Single edits to a nanobody designed against ApaG

The target was the Co2+/Mg2+ efflux protein ApaG from Deinococcus.

Target sequence: MPRPAPPYQSAALPVRVTVHAQAHHLPQYSRPEGQCFAYVVRLENEDDQTWRLISRYWLITDSKGRCTEVEGEGVVGQQPLLAAGAVFVYDSFVTVPDAPARMAGHYIMENAWGERCQVEISAFRLVVDERLLN

Starting nanobody, numbered sequentially along the chain: DVQLVESGGGLVQAGGSLRLSCAASGFTDGDNHVYWGRQAPGKGREWVSDISPLFGITYYASSVKGRFTISRDNAKNTLYLQMNNLKPEDTALYYCVKQDMIGGVSLLVWGQGTQVTVSS

A model of the two together, with the target as the first chain:
Amino acid sequence: MPRPAPPYQSAALPVRVTVHAQAHHLPQYSRPEGQCFAYVVRLENEDDQTWRLISRYWLITDSKGRCTEVEGEGVVGQQPLLAAGAVFVYDSFVTVPDAPARMAGHYIMENAWGERCQVEISAFRLVVDERLLN
Amino acid sequence: DVQLVESGGGLVQAGGSLRLSCAASGFTDGDNHVYWGRQAPGKGREWVSDISPLFGITYYASSVKGRFTISRDNAKNTLYLQMNNLKPEDTALYYCVKQDMIGGVSLLVWGQGTQVTVSS
């Protein structure tokens, strides 16, 4: 039985999908028991091949060190297929019991050959009064 | 059928201002996302500014932050880019780009562009 070729992520150059994320406080949806933030994510496929976003993972750490993990298929009800050069932007929301908080994670992406990779999402902060940050 | 028509470009002296418009079909649906890009002579295409689909959060490339302001008018199906304190390095063909979701595929549709030329 012939062995399949190694997976792309185990033997290939780094995948060139970049992720930028930032948060914005939503006071109108915030309560004393939790602060609500919009977060905007921009994915850009700088690679020369097509990548589909399969799943997301988020680790959220609040100001008291409490951790919440979120994992699920897709984003905003979609598993977008990003052709070379494509950009996908979405926003969603998160509620944390205590701000400031930190949010980080990754996406699982899949190419046309079924090979999967993990694309990191650099940590960003969830802060209530951004005008006080210098 | 998505059509993107940019306008408002022209020749302006450094320090001046221009307001670009992009008329787009389908702009009133919550799933349609249109943003600004540019291409300077001899360079690749560059993302400039975006406004998030659900909450309307604006963000900008570092080279234009504080000088450019994106906005949208859903009643007119129009995306705007107010460009202030223009510099010669802002000289480029400016175009709007639509992120179109057809069958779960993210495709980019490009407008024809409007030329902005900033003289020193």

All structures and outcomes here were computed predictions, with no binding measurements behind them.

The first trial changed P to H at position 53, in the nanobody's CDR2 loop, where the proline rested against target Y90. The variant scored about level with the start, which remained the working design. Histidine gave up Y90 and only grazed target D91, while binder L54 gained side-chain contact with D91 and binder I57 reached target A38. These gains may have offset the loss.

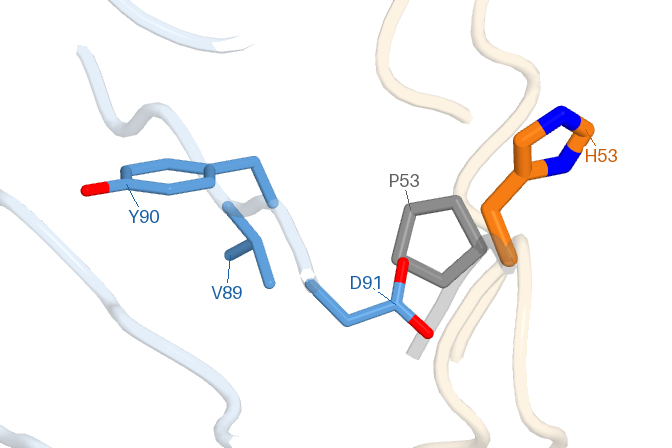
P to H at position 53 near target V89, Y90 and D91, with the old side chain gray, the new one orange and target residues blue. These views use one predicted model apiece and draw its polar contacts as dashes; the text follows the consensus of the predictions, so the two can differ.

Trial 2 changed I to T at position 57, a CDR2 residue lying against target H24 and V40. The variant was predicted to bind worse and was set aside. The threonine could not be placed reliably, so its contacts were unknown. Being smaller and more polar, it may have covered this patch less well.

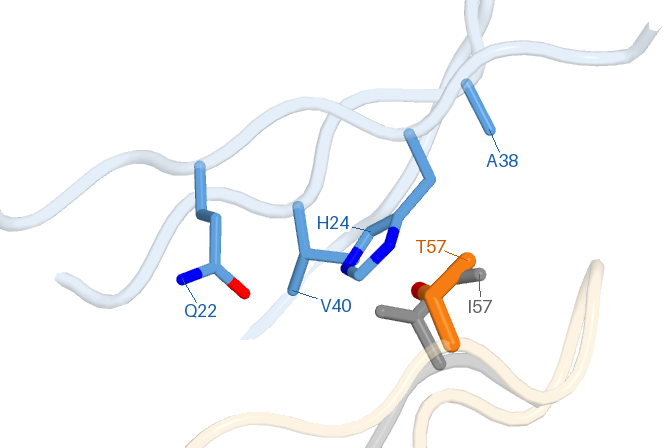
I to T at position 57, with target Q22, H24, A38 and V40.

In trial 3 the edit was H to Y at position 33, in CDR1, where histidine touched target V89. The modelled interface improved greatly, and this variant became the working design. Tyrosine touched the same valine, while binder I57 gained target A38 and binder Y59 gained target H24. The larger aromatic ring probably covered the nonpolar valine better and may have helped seat CDR2, though the contacts only partly explained so large a gain.

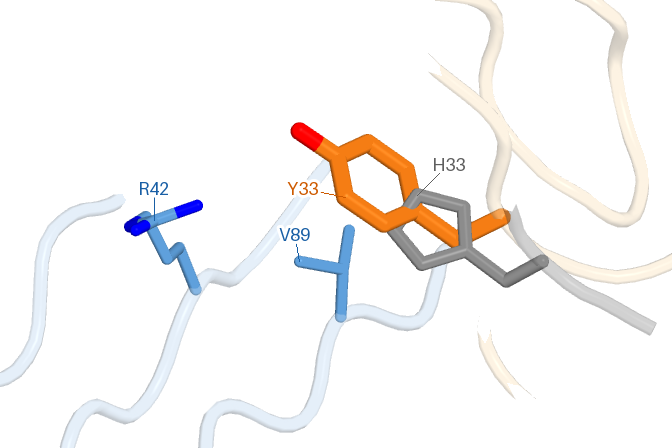
H to Y at position 33, with target R42 and V89.

Trial 4 changed S to Y at position 106, in CDR3. The serine shared a backbone hydrogen bond with target L81, bonded to the backbone of target V87 and touched target F88. This variant scored below the working design. Tyrosine kept F88, met target P80 and hydrogen-bonded to target Q78, but made neither of serine's bonds. Binder M101 also lost target P80 and F88, and binder G104 lost its backbone bond to L81. The bulky ring probably crowded its CDR3 neighbors off the surface.

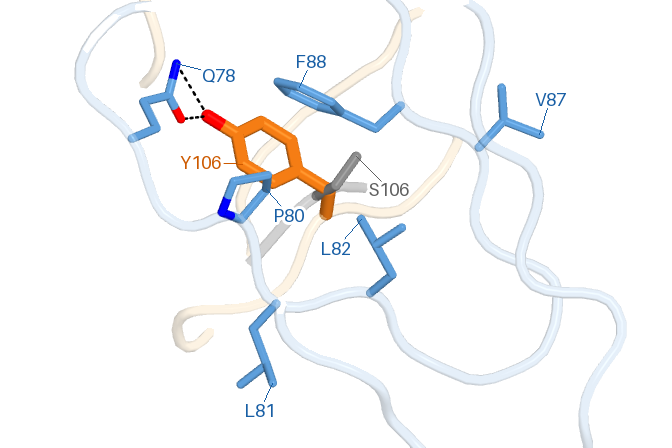
S to Y at position 106, with target Q78, P80, L81, V87 and F88.

Next came Y to F at position 59, in CDR2, where tyrosine lay across target Q22, H24 and V40 and hydrogen-bonded to H24. The modelled interface deteriorated, so tyrosine stayed. Phenylalanine held on to Q22 and V40 but lost H24 entirely. Since the two residues differ only by a hydroxyl, that group's link to the histidine was the likely reason.

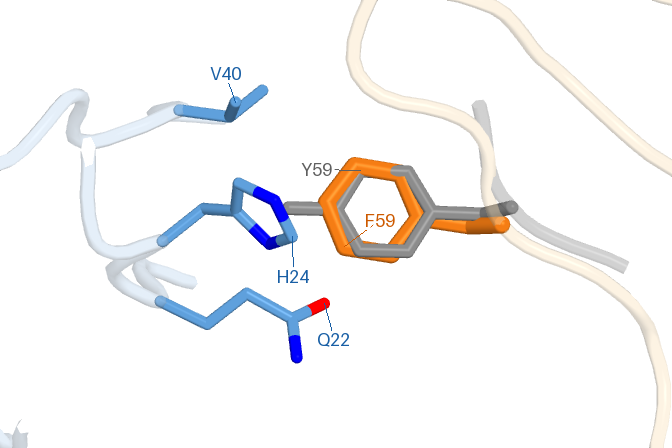
Y to F at position 59, with target Q22, H24 and V40.

Trial 6 changed Y to V at position 59, replacing the same ring over target Q22, H24 and V40. The result scored far below the working design. Valine still touched Q22 and V40 but missed H24, and a new contact between binder framework residue W47 and target R42 did not compensate. The steeper drop than with phenylalanine suggested that the broad ring mattered as well as its hydroxyl.

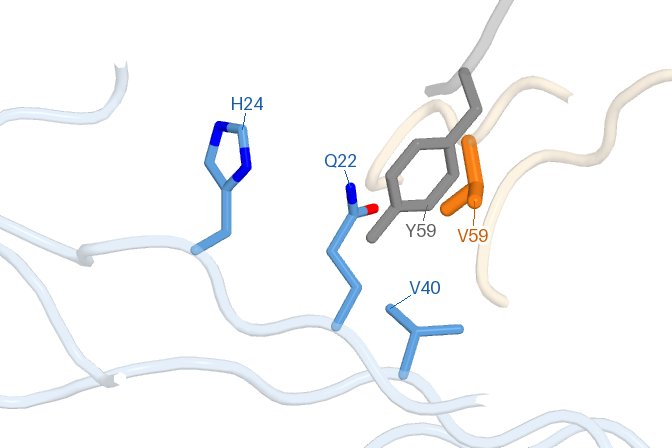
Y to V at position 59, with target Q22, H24 and V40.

In trial 7, S to N at position 106 replaced the serine that bonded to target L81 and V87 and touched target F88. Predicted binding was essentially unchanged, and the edit was not kept. Asparagine retained only F88, while binder M101 lost F88 and binder G104 lost its bond to L81. These hydrogen bonds could apparently be lost at little cost, which pointed to bulk as the likelier trouble with tyrosine here.

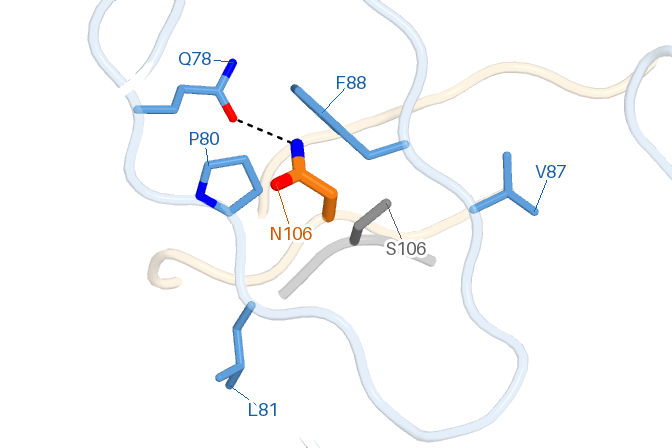
S to N at position 106, with target L81, V87 and F88.

Trial 8 changed P to L at position 53, the proline beside target Y90. The modelled interface deteriorated sharply, and the edit was dropped. Leucine only brushed target D91, and the nanobody shifted on the target. Binder S52 lost target V40, and binder F55 lost both its packing and its backbone bond with D91. New contacts from binder Y33, W47 and L54 to target Y90, R42 and D91, respectively, did not make up for this. Histidine had been tolerated, although before the edit at position 33, so leucine's branched shape was a likelier cause than the loss of proline alone.

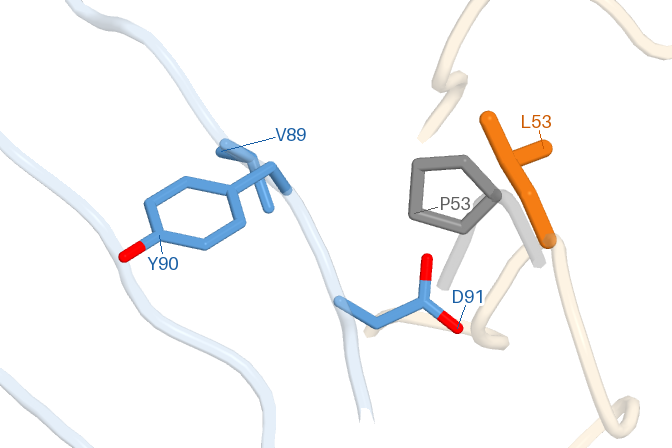
P to L at position 53, with target V89, Y90 and D91.

The edit in trial 9 was L to K at position 54, a CDR2 residue that hydrogen-bonded through its backbone to target D91. It scored about the same as the working design, which kept its leucine. Lysine made the same bond and formed no salt bridge with the aspartate. Because the interaction used the main chain, the side chain probably mattered little.

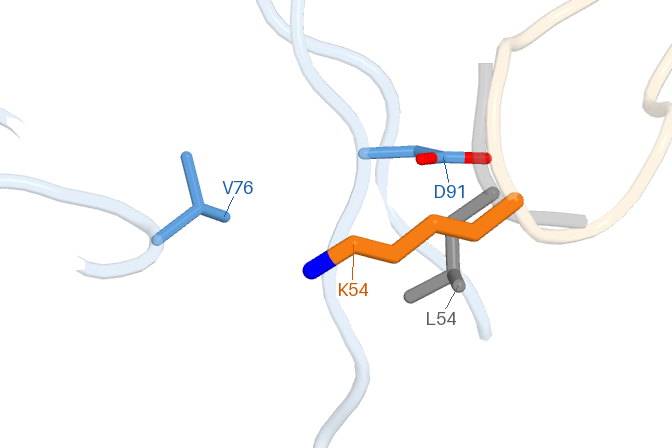
L to K at position 54, with target V76 and D91.

Trial 10 changed S to R at position 52, where the CDR2 serine sat against target V40 and D91 and hydrogen-bonded to D91. This variant was predicted to bind far worse and was discarded. No dependable placement emerged for the arginine. Although its charge could in principle complement the aspartate, its long side chain probably did not fit the space serine occupied.

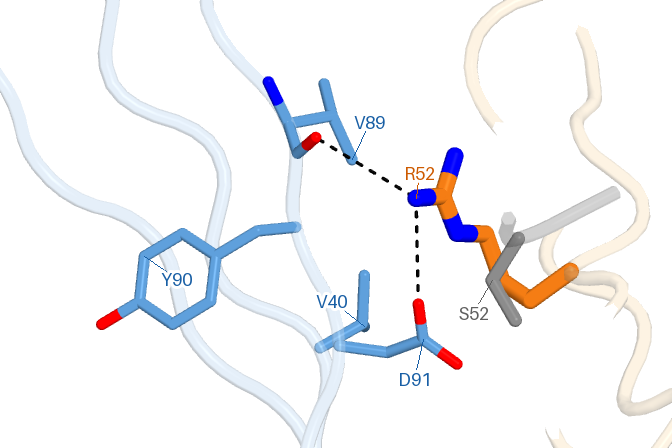
S to R at position 52, with target V40, V89, Y90 and D91.

Trial 11 changed M to L at position 101, in CDR3, where methionine touched target P80 and F88. The variant scored above the working design and replaced it, carrying Y33 along. Leucine kept both contacts and added target Q78. Its branched, less flexible hydrophobic side chain may have fitted more snugly against the proline and phenylalanine rings.

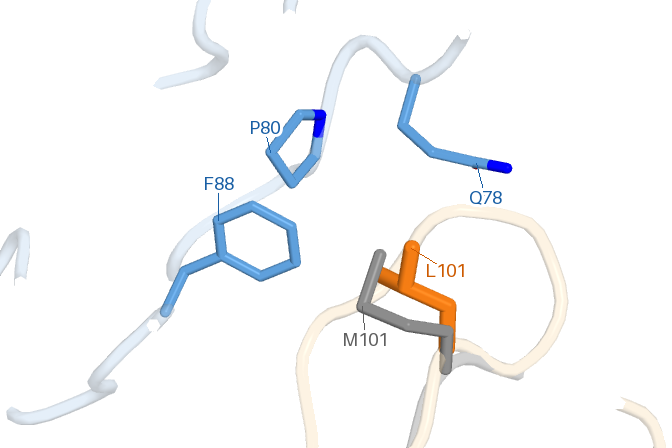
M to L at position 101, with target Q78, P80 and F88.

In trial 12 the edit was S to V at position 106, where serine still bonded to target L81 and V87 and touched target F88. The variant scored far below the working design. Valine kept the L81 bond and F88 and added target L82, but lost the V87 bond. Farther away, binder S52 lost target V40, and binder F55 lost target S92 and its backbone bond to target D91. Binder Y33 gained target Y90 and D91, and binder W47 gained target R42. Asparagine had lost the V87 bond harmlessly, so valine's nonpolar branch next to the backbone may instead have altered how the nanobody sat, at CDR2's expense.

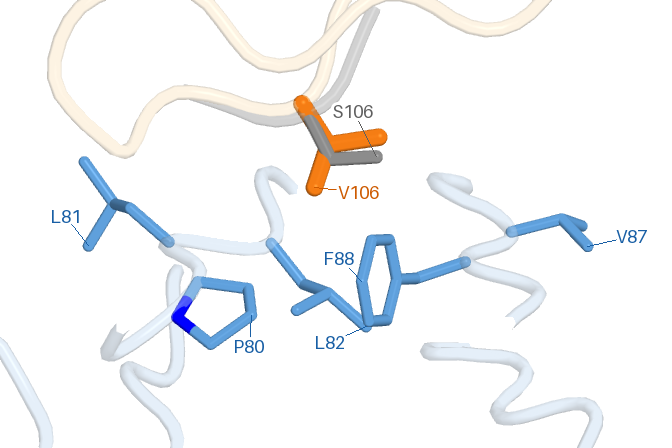
S to V at position 106, with target L81, L82, V87 and F88.

Trial 13 changed L to T at position 107, a CDR3 residue with no lasting contact with the target. The modelled interface improved, and the edit joined Y33 and L101 in the working design. Threonine made no consistent contact either, so the contacts did not explain the gain. An indirect effect on the loop's shape was one possibility.

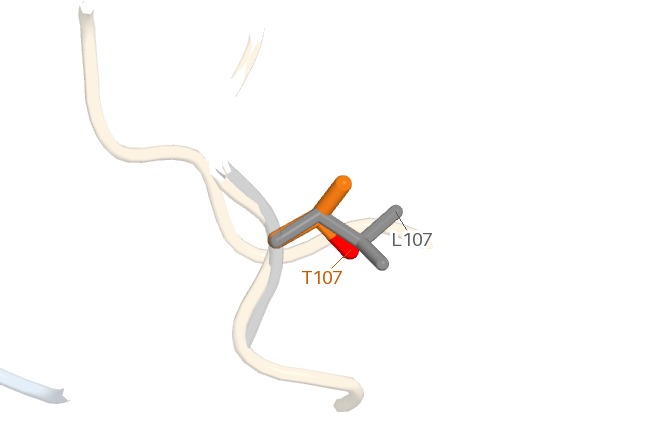
L to T at position 107, with no target residue near enough to be drawn.

Trial 14 changed I to L at position 57, where isoleucine now touched target H24, A38 and V40. The variant was predicted to bind far worse, and isoleucine was retained. Leucine reached only H24. The two residues are isomers, so shape was the likely cause: isoleucine's branching seemed to suit the small nonpolar patch of A38 and V40. Threonine branches similarly but had also scored lower, suggesting that nonpolar bulk counted too.

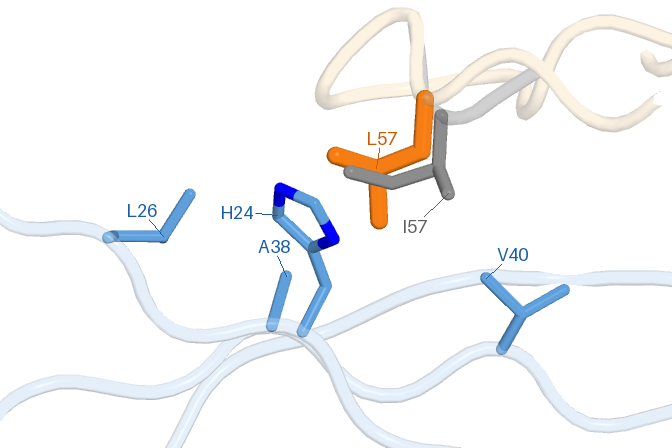
I to L at position 57, with target H24, L26, A38 and V40.

In trial 15, F to M at position 55 replaced a CDR2 residue that touched target L26, A38, D91, S92 and F93 and made a backbone bond to D91. The modelled interface deteriorated, and the edit was left out. Methionine kept the bond, along with A38, D91 and F93, but lost L26 and S92. Binder P53 gained D91, while binder V105 lost target L81. A slim, flexible chain probably could not cover this wide patch as a flat ring did.

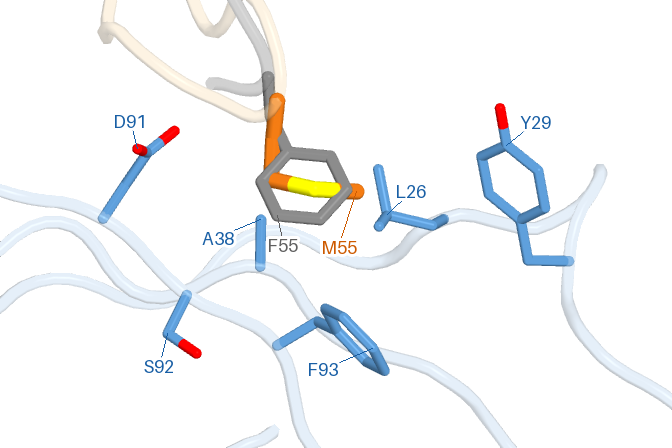
F to M at position 55, with target L26, A38, D91, S92 and F93.

The best design overall combined H to Y at position 33, M to L at position 101 and L to T at position 107. It scored far above the start, and its interface was predicted with confidence.

Final sequence: DVQLVESGGGLVQAGGSLRLSCAASGFTDGDNYVYWGRQAPGKGREWVSDISPLFGITYYASSVKGRFTISRDNAKNTLYLQMNNLKPEDTALYYCVKQDLIGGVSTLVWGQGTQVTVSS

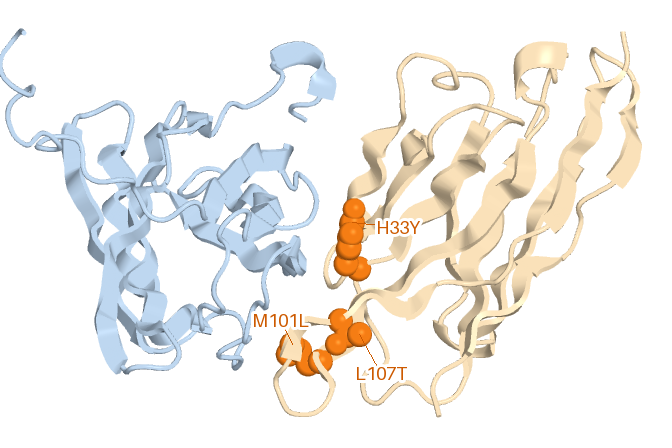
The whole final complex, with the target pale blue, the nanobody pale orange and the side chains that differ from the start as orange spheres.

Against this target, the predictions favored a closely fitted CDR2 lying on the strands around target V40 and D91. On the binder, that meant a small hydrogen-bonding serine at 52, an aromatic ring at 55, isoleucine at 57, and both the ring and hydroxyl of tyrosine at 59. Position 53 accepted proline or histidine, and position 54, which bonded through its backbone, accepted leucine or lysine. In CDR1, tyrosine at 33 was strongly preferred to histidine against target V89.

In CDR3, the predictions favored leucine at 101 against target Q78, P80 and F88, a small polar residue at 106, and threonine over leucine at 107. Binder Q99 met target F88 and V89, and binder G104 and V105 met target L81, but these positions were never varied. The choices predicted to cost most were arginine at 52, leucine at 53 or 57, and valine at 59 or 106. Methionine at 55, threonine at 57, phenylalanine at 59 and tyrosine at 106 were also disfavored.